Researcher: The target is a bacterial YcfA family protein. Its site runs from the end of a helix across a strand to a nearby loop, mixing charged side chains, nonpolar patches and exposed backbone. An antibody Fv has to bury this surface without stranding its polar groups.

The target sequence is MFLAKYVTLSVTEIPPVQRSGSMKVREVINRLETDGWYLARTKGSHRQFKHPDKTGTVTVSGKPNVDVPIGTLKNIWRQAQLEEE

The starting antibody is VH: DVQLQESGPSLVKPSQTLSLTCSVTGDLVSSAYWSWIRKFPGNRLEYMGYVRSDGSASYNPSLKSRISITRDTSKNQYYLDLNSVTTEDTATYYCANGAFNYWGQGTLVTVSA VL: DIVLTQSPATLSVTPGNSVSLSCRASQSVDEIVHWYQQKSHESPRLLIKAASELNSGIPSRFSGSGSGTDFTLSINSVETEDFGMYFCQQLKDQPTTFGGGTKLEIK

A model of the two together, with the target as the first chain:
């Protein structure tokens, strides 16, 4: 499975403890865009995404190379309606 | 990285069905949204529709009675069927992901008697 | 459907000079406009998201501005690899629609 490959292939040596379940901001954005979320507005460091089918918005903040804390990541997936996947 | 590749016939006769395949690598068809877009002679682009992660589809109203977009998750492919084509359907057909940041290379389909 | 009108249809420029390409929407699309580059025999390449956000991997000589109905793609100091077609796209309303394109060519 190509999706599972991304999750498992990011480890080359002993990774930082929080590597499991954490993603960089740019990786979160790529995941949203693949699901059809498109950037609708940026205010400062806050990016607001909309979807052609899904109601509501998803906000992703921070510089692209910054890790997203696990709690924030779970909230993003819930807003994007991806947490069951 | 996500890669998309269109395949299918380059010539279709009027009144027939145009059928194309998009093969996807680097992501799962079952976990994302996937689109079809076409470019007519003269560089006009037209969004055609998408298939959702649950297998249902949404279509441009201009095509709604003629278009079907489906998928096969076991082959990691999705498909375009356009019924009852005319010469006005001659175009380069592209597959793309839901955010339009990954596109296939495009395939020219000519509709001619 | 929302109509996007791009102008000029063709823009001739000497490498090193700067250009601006226009996209005008038939009704407000907020800031929800993407810009693409398409070179001969290639697929479209996403340059700008949401009117002004540079896509990952795109050179900083590209920039975008605008909101509502009037949008601009600017290329500061055009390079030889920049020649080709440029398209805008609105994503505010379904169906998403594209402009007719601007051809950027060497003068």
């Amino acid at each position: 499975m190509f999706l599972a490959k991304y999750v498992t292939l990011s480890v080359t040596e002993i990774p930082p403890v929080q590597r499991s379940g954490s993603m960089k901001v740019r990786e979160v954005i790529n995941r949203l865009e693949t699901d059809g979320w498109y950037l609708a507005r940026t205010k400062g460091s806050h990016r607001q995404f909309k979807h052609p089918d899904k109601t509501g918005t998803v906000t992703v903040s921070g510089k692209p190379n910054v890790d997203v804390p696990i709690g924030t990541l779970k909230n993003i997936w819930r807003q994007a309606q991806l947490e069951e996947e | 990285d996500v890669q998309l590749q269109e395949s299918g016939p380059s010539l279709v006769k009027p009144s027939q069905t145009l059928s194309l395949t998009c093969s996807v690598t680097g992501d799962l068809v079952s976990s994302a949204y996937w689109s079809w877009i076409r470019k007519f002679p003269g560089n006009r682009l037209e969004y055609m529709g998408y298939v959702r992660s649950d297998g249902s589809a949404s279509y441009n109203p201009s095509l709604k009675s003629r278009i079907s977009i489906t998928r096969d998750t076991s082959k990691n492919q999705y498909y375009l069927d356009l019924n009852s084509v005319t010469t006005e359907d001659t175009a380069t057909y592209y597959c793309a992901n839901g955010a339009f940041n990954y596109w296939g290379q495009g395939t020219l389909v000519t509709v001619s008697a | 459907d929302i109509v996007l009108t791009q102008s000029p249809a063709t823009l001739s420029v000497t490498p090193g000079n700067s250009v601006s390409l226009s996209c005008r929407a038939s009704q407000s699309v907020d800031e929800i406009v993407h810009w693409y580059q398409q070179k001969s025999h290639e697929s479209p390449r996403l340059l700008i998201k949401a009117a002004s956000e540079l896509n990952s991997g795109i050179p900083s000589r590209f920039s975008g501005s605008g909101s509502g109905t009037d949008f601009t793609l600017s290329i500061n100091s055009v390079e030889t690899e920049d020649f080709g077609m440029y398209f805008c796209q609105q994503l505010k309303d379904q169906p998403t629609t594209f402009g007719g394109g601007t051809k950027l060519e060497i003068k």

Modeller: Every structure and binding effect here is inferred by computation, not observed in an experiment. HC and LC mark the antibody's heavy and light chains, numbered sequentially along each. Each round is compared with the parent sequence, the best design up to that point.

Researcher: Is the HC L28->Y variant predicted to bind more strongly?

Modeller: No, it appears comparable, so the parent sequence stays. HC L28, in CDR-H1, has no steady contact with the target. Tyrosine reaches target E13, outside the main site, but that peripheral packing seems to add little.

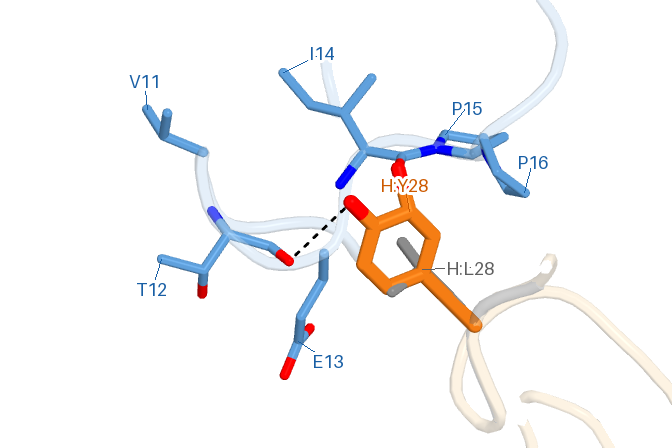
HC L28->Y near target E13, I14 and P15, with the old side chain gray, the new one orange and target residues blue. In every panel, a dashed line is a polar contact in that particular model; the text counts only contacts that most of the models share.

Researcher: If HC Y33->S were the only difference from the parent sequence, would predicted binding remain the same?

Modeller: No, it would decrease, and the change is dropped. HC Y33, also in CDR-H1, makes a backbone-to-backbone hydrogen bond with target T34, packs against D35, G36 and H51, and hydrogen-bonds to D53. The serine variant has no reliable docked structure. A small polar side chain probably leaves too little to cover the end of the helix.

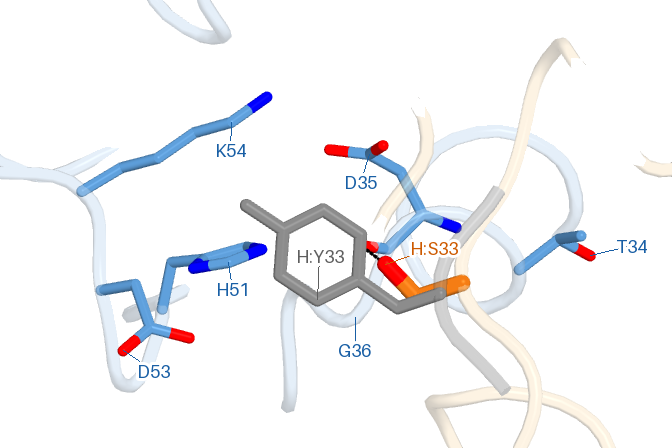
HC Y33->S with target T34, D35, G36, H51 and D53.

Researcher: Where does HC Y33->K land relative to the parent sequence?

Modeller: Far below it in the predictions, so tyrosine stays. Lysine might seem a natural partner for target D35 and D53, yet no convincing complex emerges. Burying a charge costs its hydration, and nearby acids may be unable to repay that here.

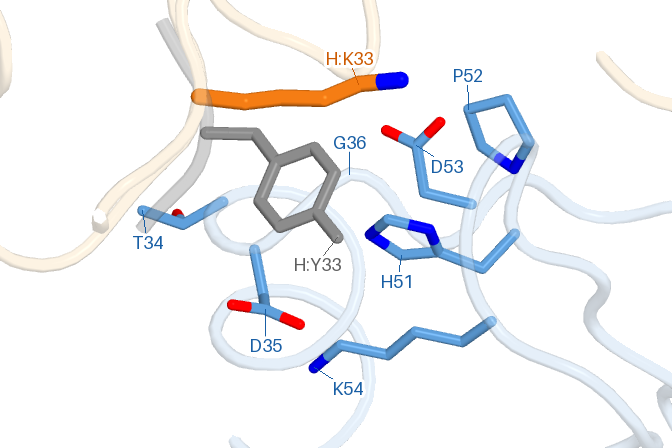
HC Y33->K with target D35, G36, H51 and D53.

Researcher: Does LC L91->W strengthen or weaken the modelled complex?

Modeller: It strengthens it, and joins the parent sequence. In CDR-L3, both leucine and tryptophan pack against target Y38 and hydrogen-bond to it through their backbone. The broad indole plausibly covers that aromatic ring better. The heavy chain also gains contacts: HC Y33 touches target K54, and HC N97 packs against and hydrogen-bonds to target T34. Part of the benefit may therefore be better seating overall.

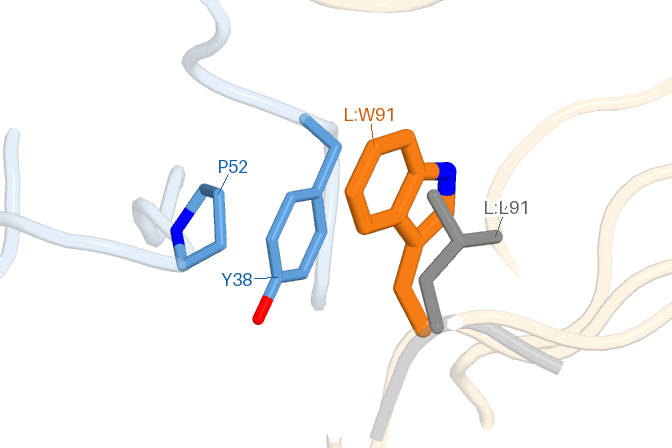
LC L91->W with target Y38 and P52.

Researcher: Suppose I say LC Q94->I would impair recognition of the target. True?

Modeller: True, recognition is predicted to suffer, and glutamine stays. This CDR-L3 residue rests against target P52 and hydrogen-bonds to its backbone. Isoleucine keeps the packing, but its side chain cannot make that bond. The backbone bond between HC Y33 and target T34 goes too. Nonpolar contact alone seems insufficient at this proline.

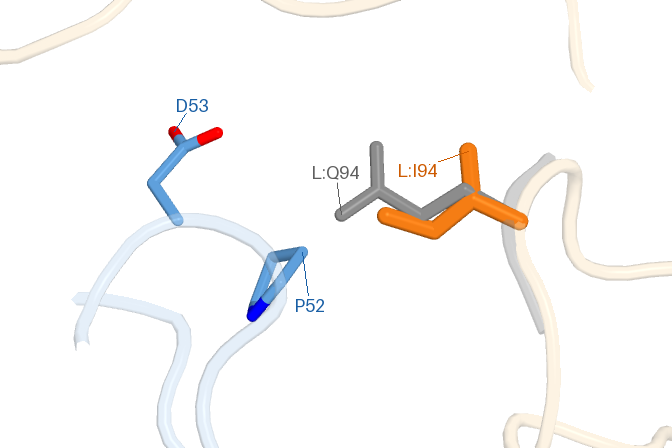
LC Q94->I with target P52 and D53.

Researcher: Does HC G98->K sacrifice binding strength?

Modeller: Yes, the predicted loss is large, and the change is discarded. HC G98, in CDR-H3, forms a backbone-to-backbone hydrogen bond with target T34. With lysine, no placement of the antibody is trustworthy. Glycine lets backbones approach closely, so a long charged side chain probably lacks room or distorts the loop.

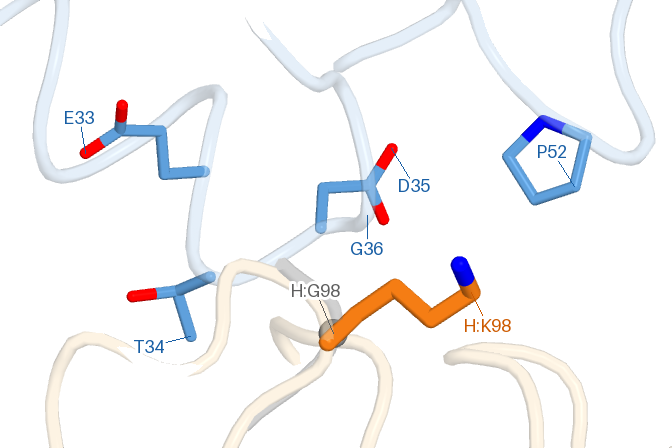
HC G98->K, overlaid on the parent sequence's complex, with target E33, T34, D35 and G36.

Researcher: Is HC N101->Y expected to bind more strongly?

Modeller: No, it appears weaker, so asparagine remains. HC N101, in CDR-H3, hydrogen-bonds to target N30 and E33 and packs against E33. Tyrosine retains the E33 contacts and trades the N30 bond for one to the target L39 backbone, but the antibody shifts. LC E53 gains contacts with target T42 and R47, while HC Y33, W34 and N97 each lose an interaction with target T34. The new contacts apparently do not make up for the looser hold on the helix.

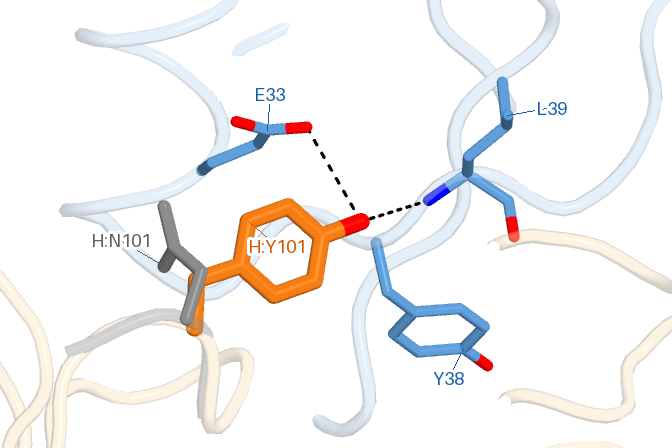
HC N101->Y with target E33, Y38 and L39.

Researcher: With LC I32->M as the only difference, would modelled binding stay the same?

Modeller: No, it would fall, and isoleucine is kept. LC I32, in CDR-L1, lies against target Y38 and A40. Methionine touches A40 and K50 but leaves Y38. HC G98 also loses its backbone bond to target T34, and HC Y33 its contact with target K54. A compact, branched side chain seems to fit the strand better than a flexible one.

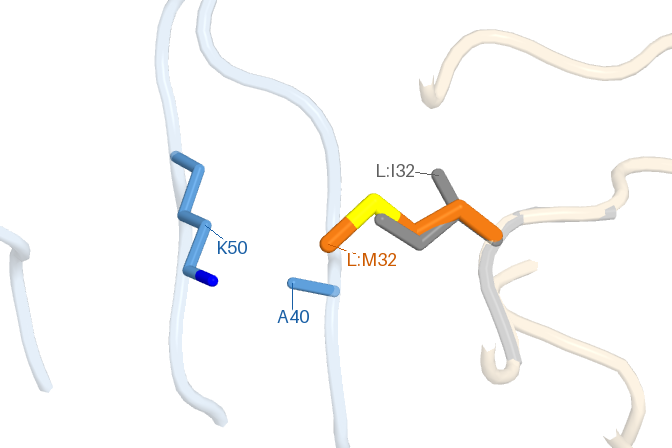
LC I32->M with target A40 and K50.

Researcher: Where does HC S31->K + LC E53->N land?

Modeller: Above the parent sequence in predicted binding, so both changes carry forward. In CDR-H1, HC S31 only grazes target D35, whereas lysine hydrogen-bonds through its backbone to target R31. In CDR-L2, LC E53 packs against target L39 and forms a salt bridge with R47. Asparagine gives up that bridge, keeps L39, and adds packing and a hydrogen bond at T42. HC N101 loses its bond to target N30. Since the changes arrive together, neither can take the credit alone.

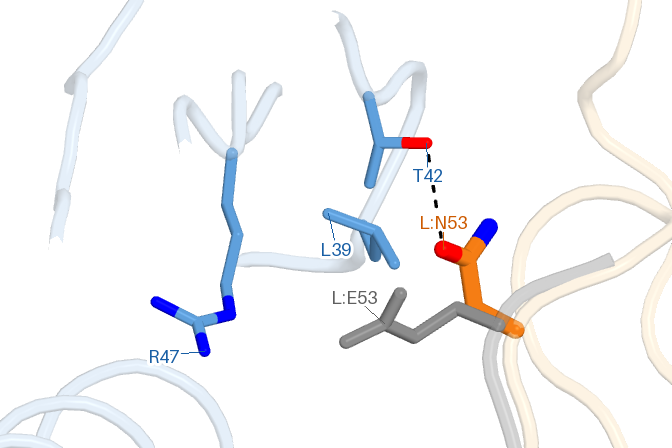
LC E53->N with target L39, T42 and R47.

Researcher: On this parent sequence, does HC Y33->K strengthen or weaken the complex?

Modeller: It is predicted to weaken it greatly, and is set aside. Here the tyrosine packs against target D35, H51, D53 and K54 and hydrogen-bonds to D53. Lysine again leaves the binding geometry unresolved. The same result in two backgrounds suggests the position itself tolerates lysine poorly.

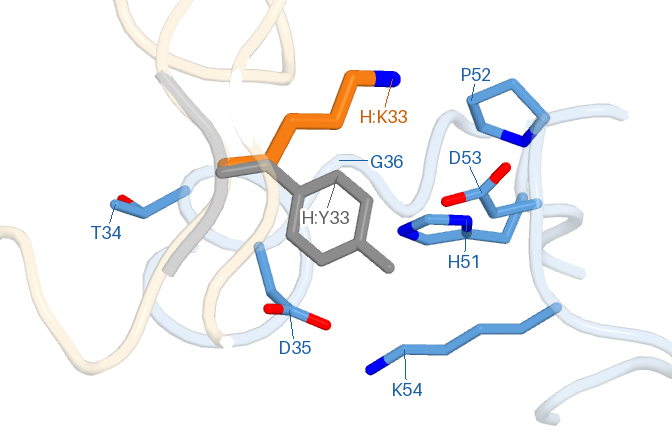
HC Y33->K, overlaid on the parent sequence's complex, with target D35, H51, D53 and K54.

Researcher: Suppose I say HC N97->H would impair recognition. True?

Modeller: Not true; predicted recognition improves, and histidine is adopted. At the base of CDR-H3, asparagine packs against target T34 and hydrogen-bonds to it, while histidine only packs. Other contacts also disappear: HC K31 with target R31, HC W34 with target T34, and the packing of HC Y33 on target D53. The ring may fit the threonine better, but the contacts do not explain the gain.

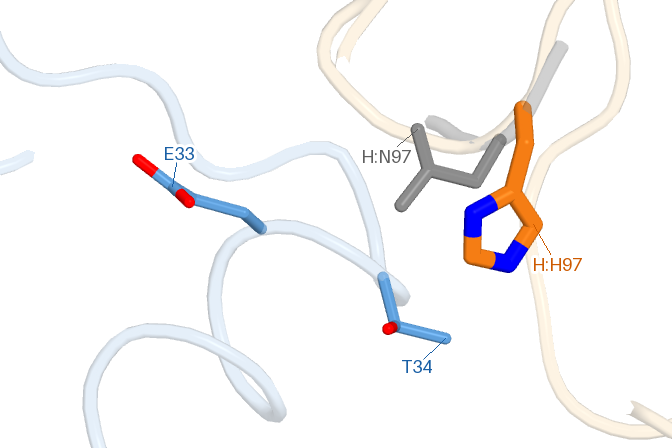
HC N97->H with target E33 and T34.

Researcher: Does LC A50->L cost binding strength?

Modeller: Yes, a great deal according to the prediction, so alanine stays. This CDR-L2 residue sits against target L39 and A40. The leucine variant yields no dependable complex. A methyl group probably fills the available space, and anything much larger would hold the antibody off the strand.

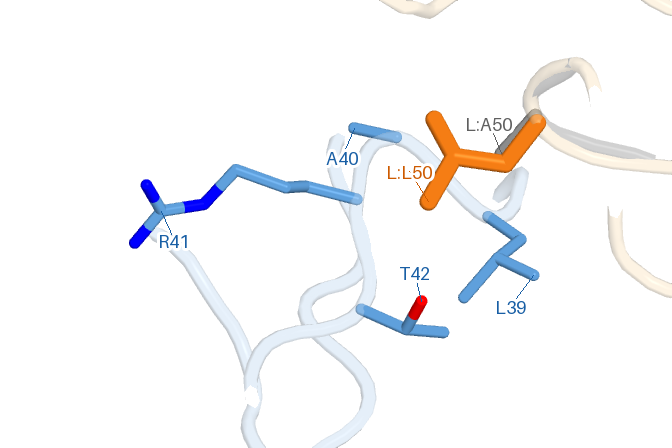
LC A50->L, overlaid on the parent sequence's complex, with target L39, A40, R41 and T42.

Researcher: Is the HC Y33->L variant predicted to bind more strongly?

Modeller: Yes, it appears stronger and becomes the parent sequence. Leucine keeps the backbone bond to target T34 and the packing on D35 and G36, while giving up tyrosine's H51 contact and D53 hydrogen bond. Taken with serine and lysine, this suggests the position needs uncharged, largely nonpolar bulk at the helix end, with ring and hydroxyl dispensable. The contacts leave open why leucine does better than tyrosine.

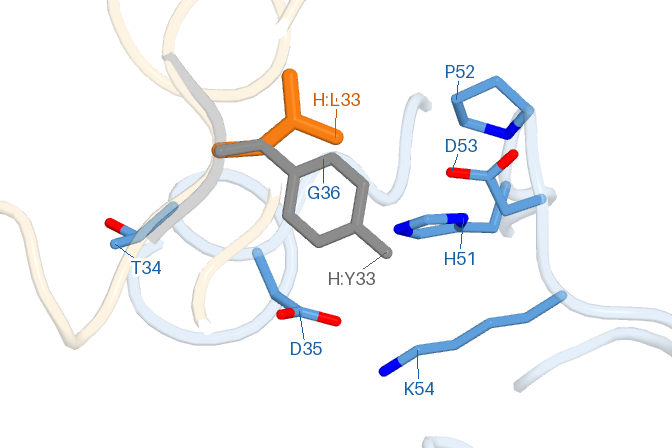
HC Y33->L with target T34, D35, G36, H51 and D53.

Researcher: If LC N53->E + LC Q94->W were the only differences, would predicted binding remain the same?

Modeller: No, it would drop sharply, and neither is kept. The restored glutamate touches target L39 but loses asparagine's T42 contacts without recovering the R47 salt bridge. Tryptophan has no stable target contact, forfeiting both the packing and the hydrogen bond at P52. That echoes the isoleucine round, though the loss cannot be divided between the two changes.

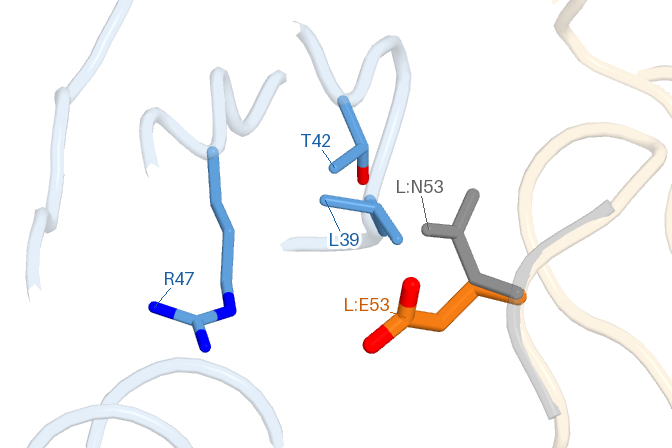
LC N53->E with target L39, T42 and R47.

Researcher: Where does HC Y50->V land?

Modeller: Below the parent sequence in the predictions, so tyrosine is retained. HC Y50, in CDR-H2, packs against target P52 and D53 and hydrogen-bonds to D53. Valine makes no lasting contact, presumably because it is too short to reach the loop.

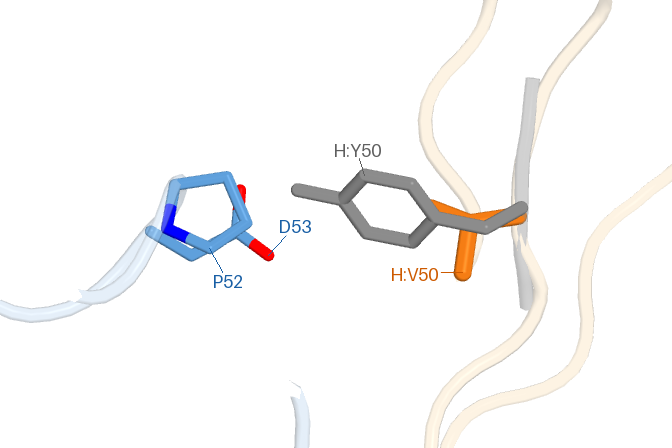
HC Y50->V with target P52 and D53.

Researcher: Which design is best overall?

Modeller: The one carrying HC S31->K + HC Y33->L + HC N97->H + LC E53->N + LC L91->W. It is predicted to bind far better than the starting antibody, and its interface is modelled with confidence.

Its sequence is VH: DVQLQESGPSLVKPSQTLSLTCSVTGDLVSKALWSWIRKFPGNRLEYMGYVRSDGSASYNPSLKSRISITRDTSKNQYYLDLNSVTTEDTATYYCAHGAFNYWGQGTLVTVSA VL: DIVLTQSPATLSVTPGNSVSLSCRASQSVDEIVHWYQQKSHESPRLLIKAASNLNSGIPSRFSGSGSGTDFTLSINSVETEDFGMYFCQQWKDQPTTFGGGTKLEIK

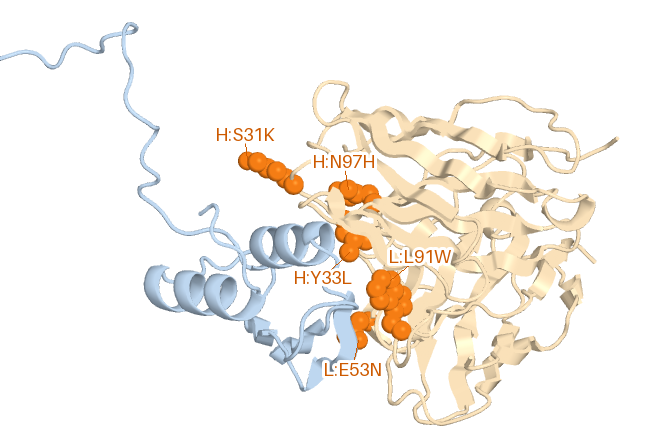
The whole final complex, with the target pale blue, the antibody pale orange and side chains that differ from the start as orange spheres.

Researcher: What does this target want from a binder?

Modeller: At the helix end, the predictions favor a close approach: backbone bonds from HC L33 to target T34 and from HC A99 to target E33, nonpolar bulk at HC 33, histidine at HC 97 and glycine at HC 98. HC N101 and LC K49 supply polar partners for target E33.

Along the strand, they favor well-sized packing groups: a large aromatic at LC 91 and a branched isoleucine at LC 32 against target Y38, and a small alanine at LC 50 against target L39 and A40. LC N53 bonds to target T42, though its benefit is seen only alongside HC K31.

At the loop, they favor polar side chains with reach: LC Q94 for the target P52 backbone, and HC Y50 and R52 for target D53.

They disfavor lysine at HC 33 or 98, small replacements at HC 33 or 50, extra bulk at LC 50 or HC 101, methionine at LC 32, and losing the hydrogen bond at LC 94.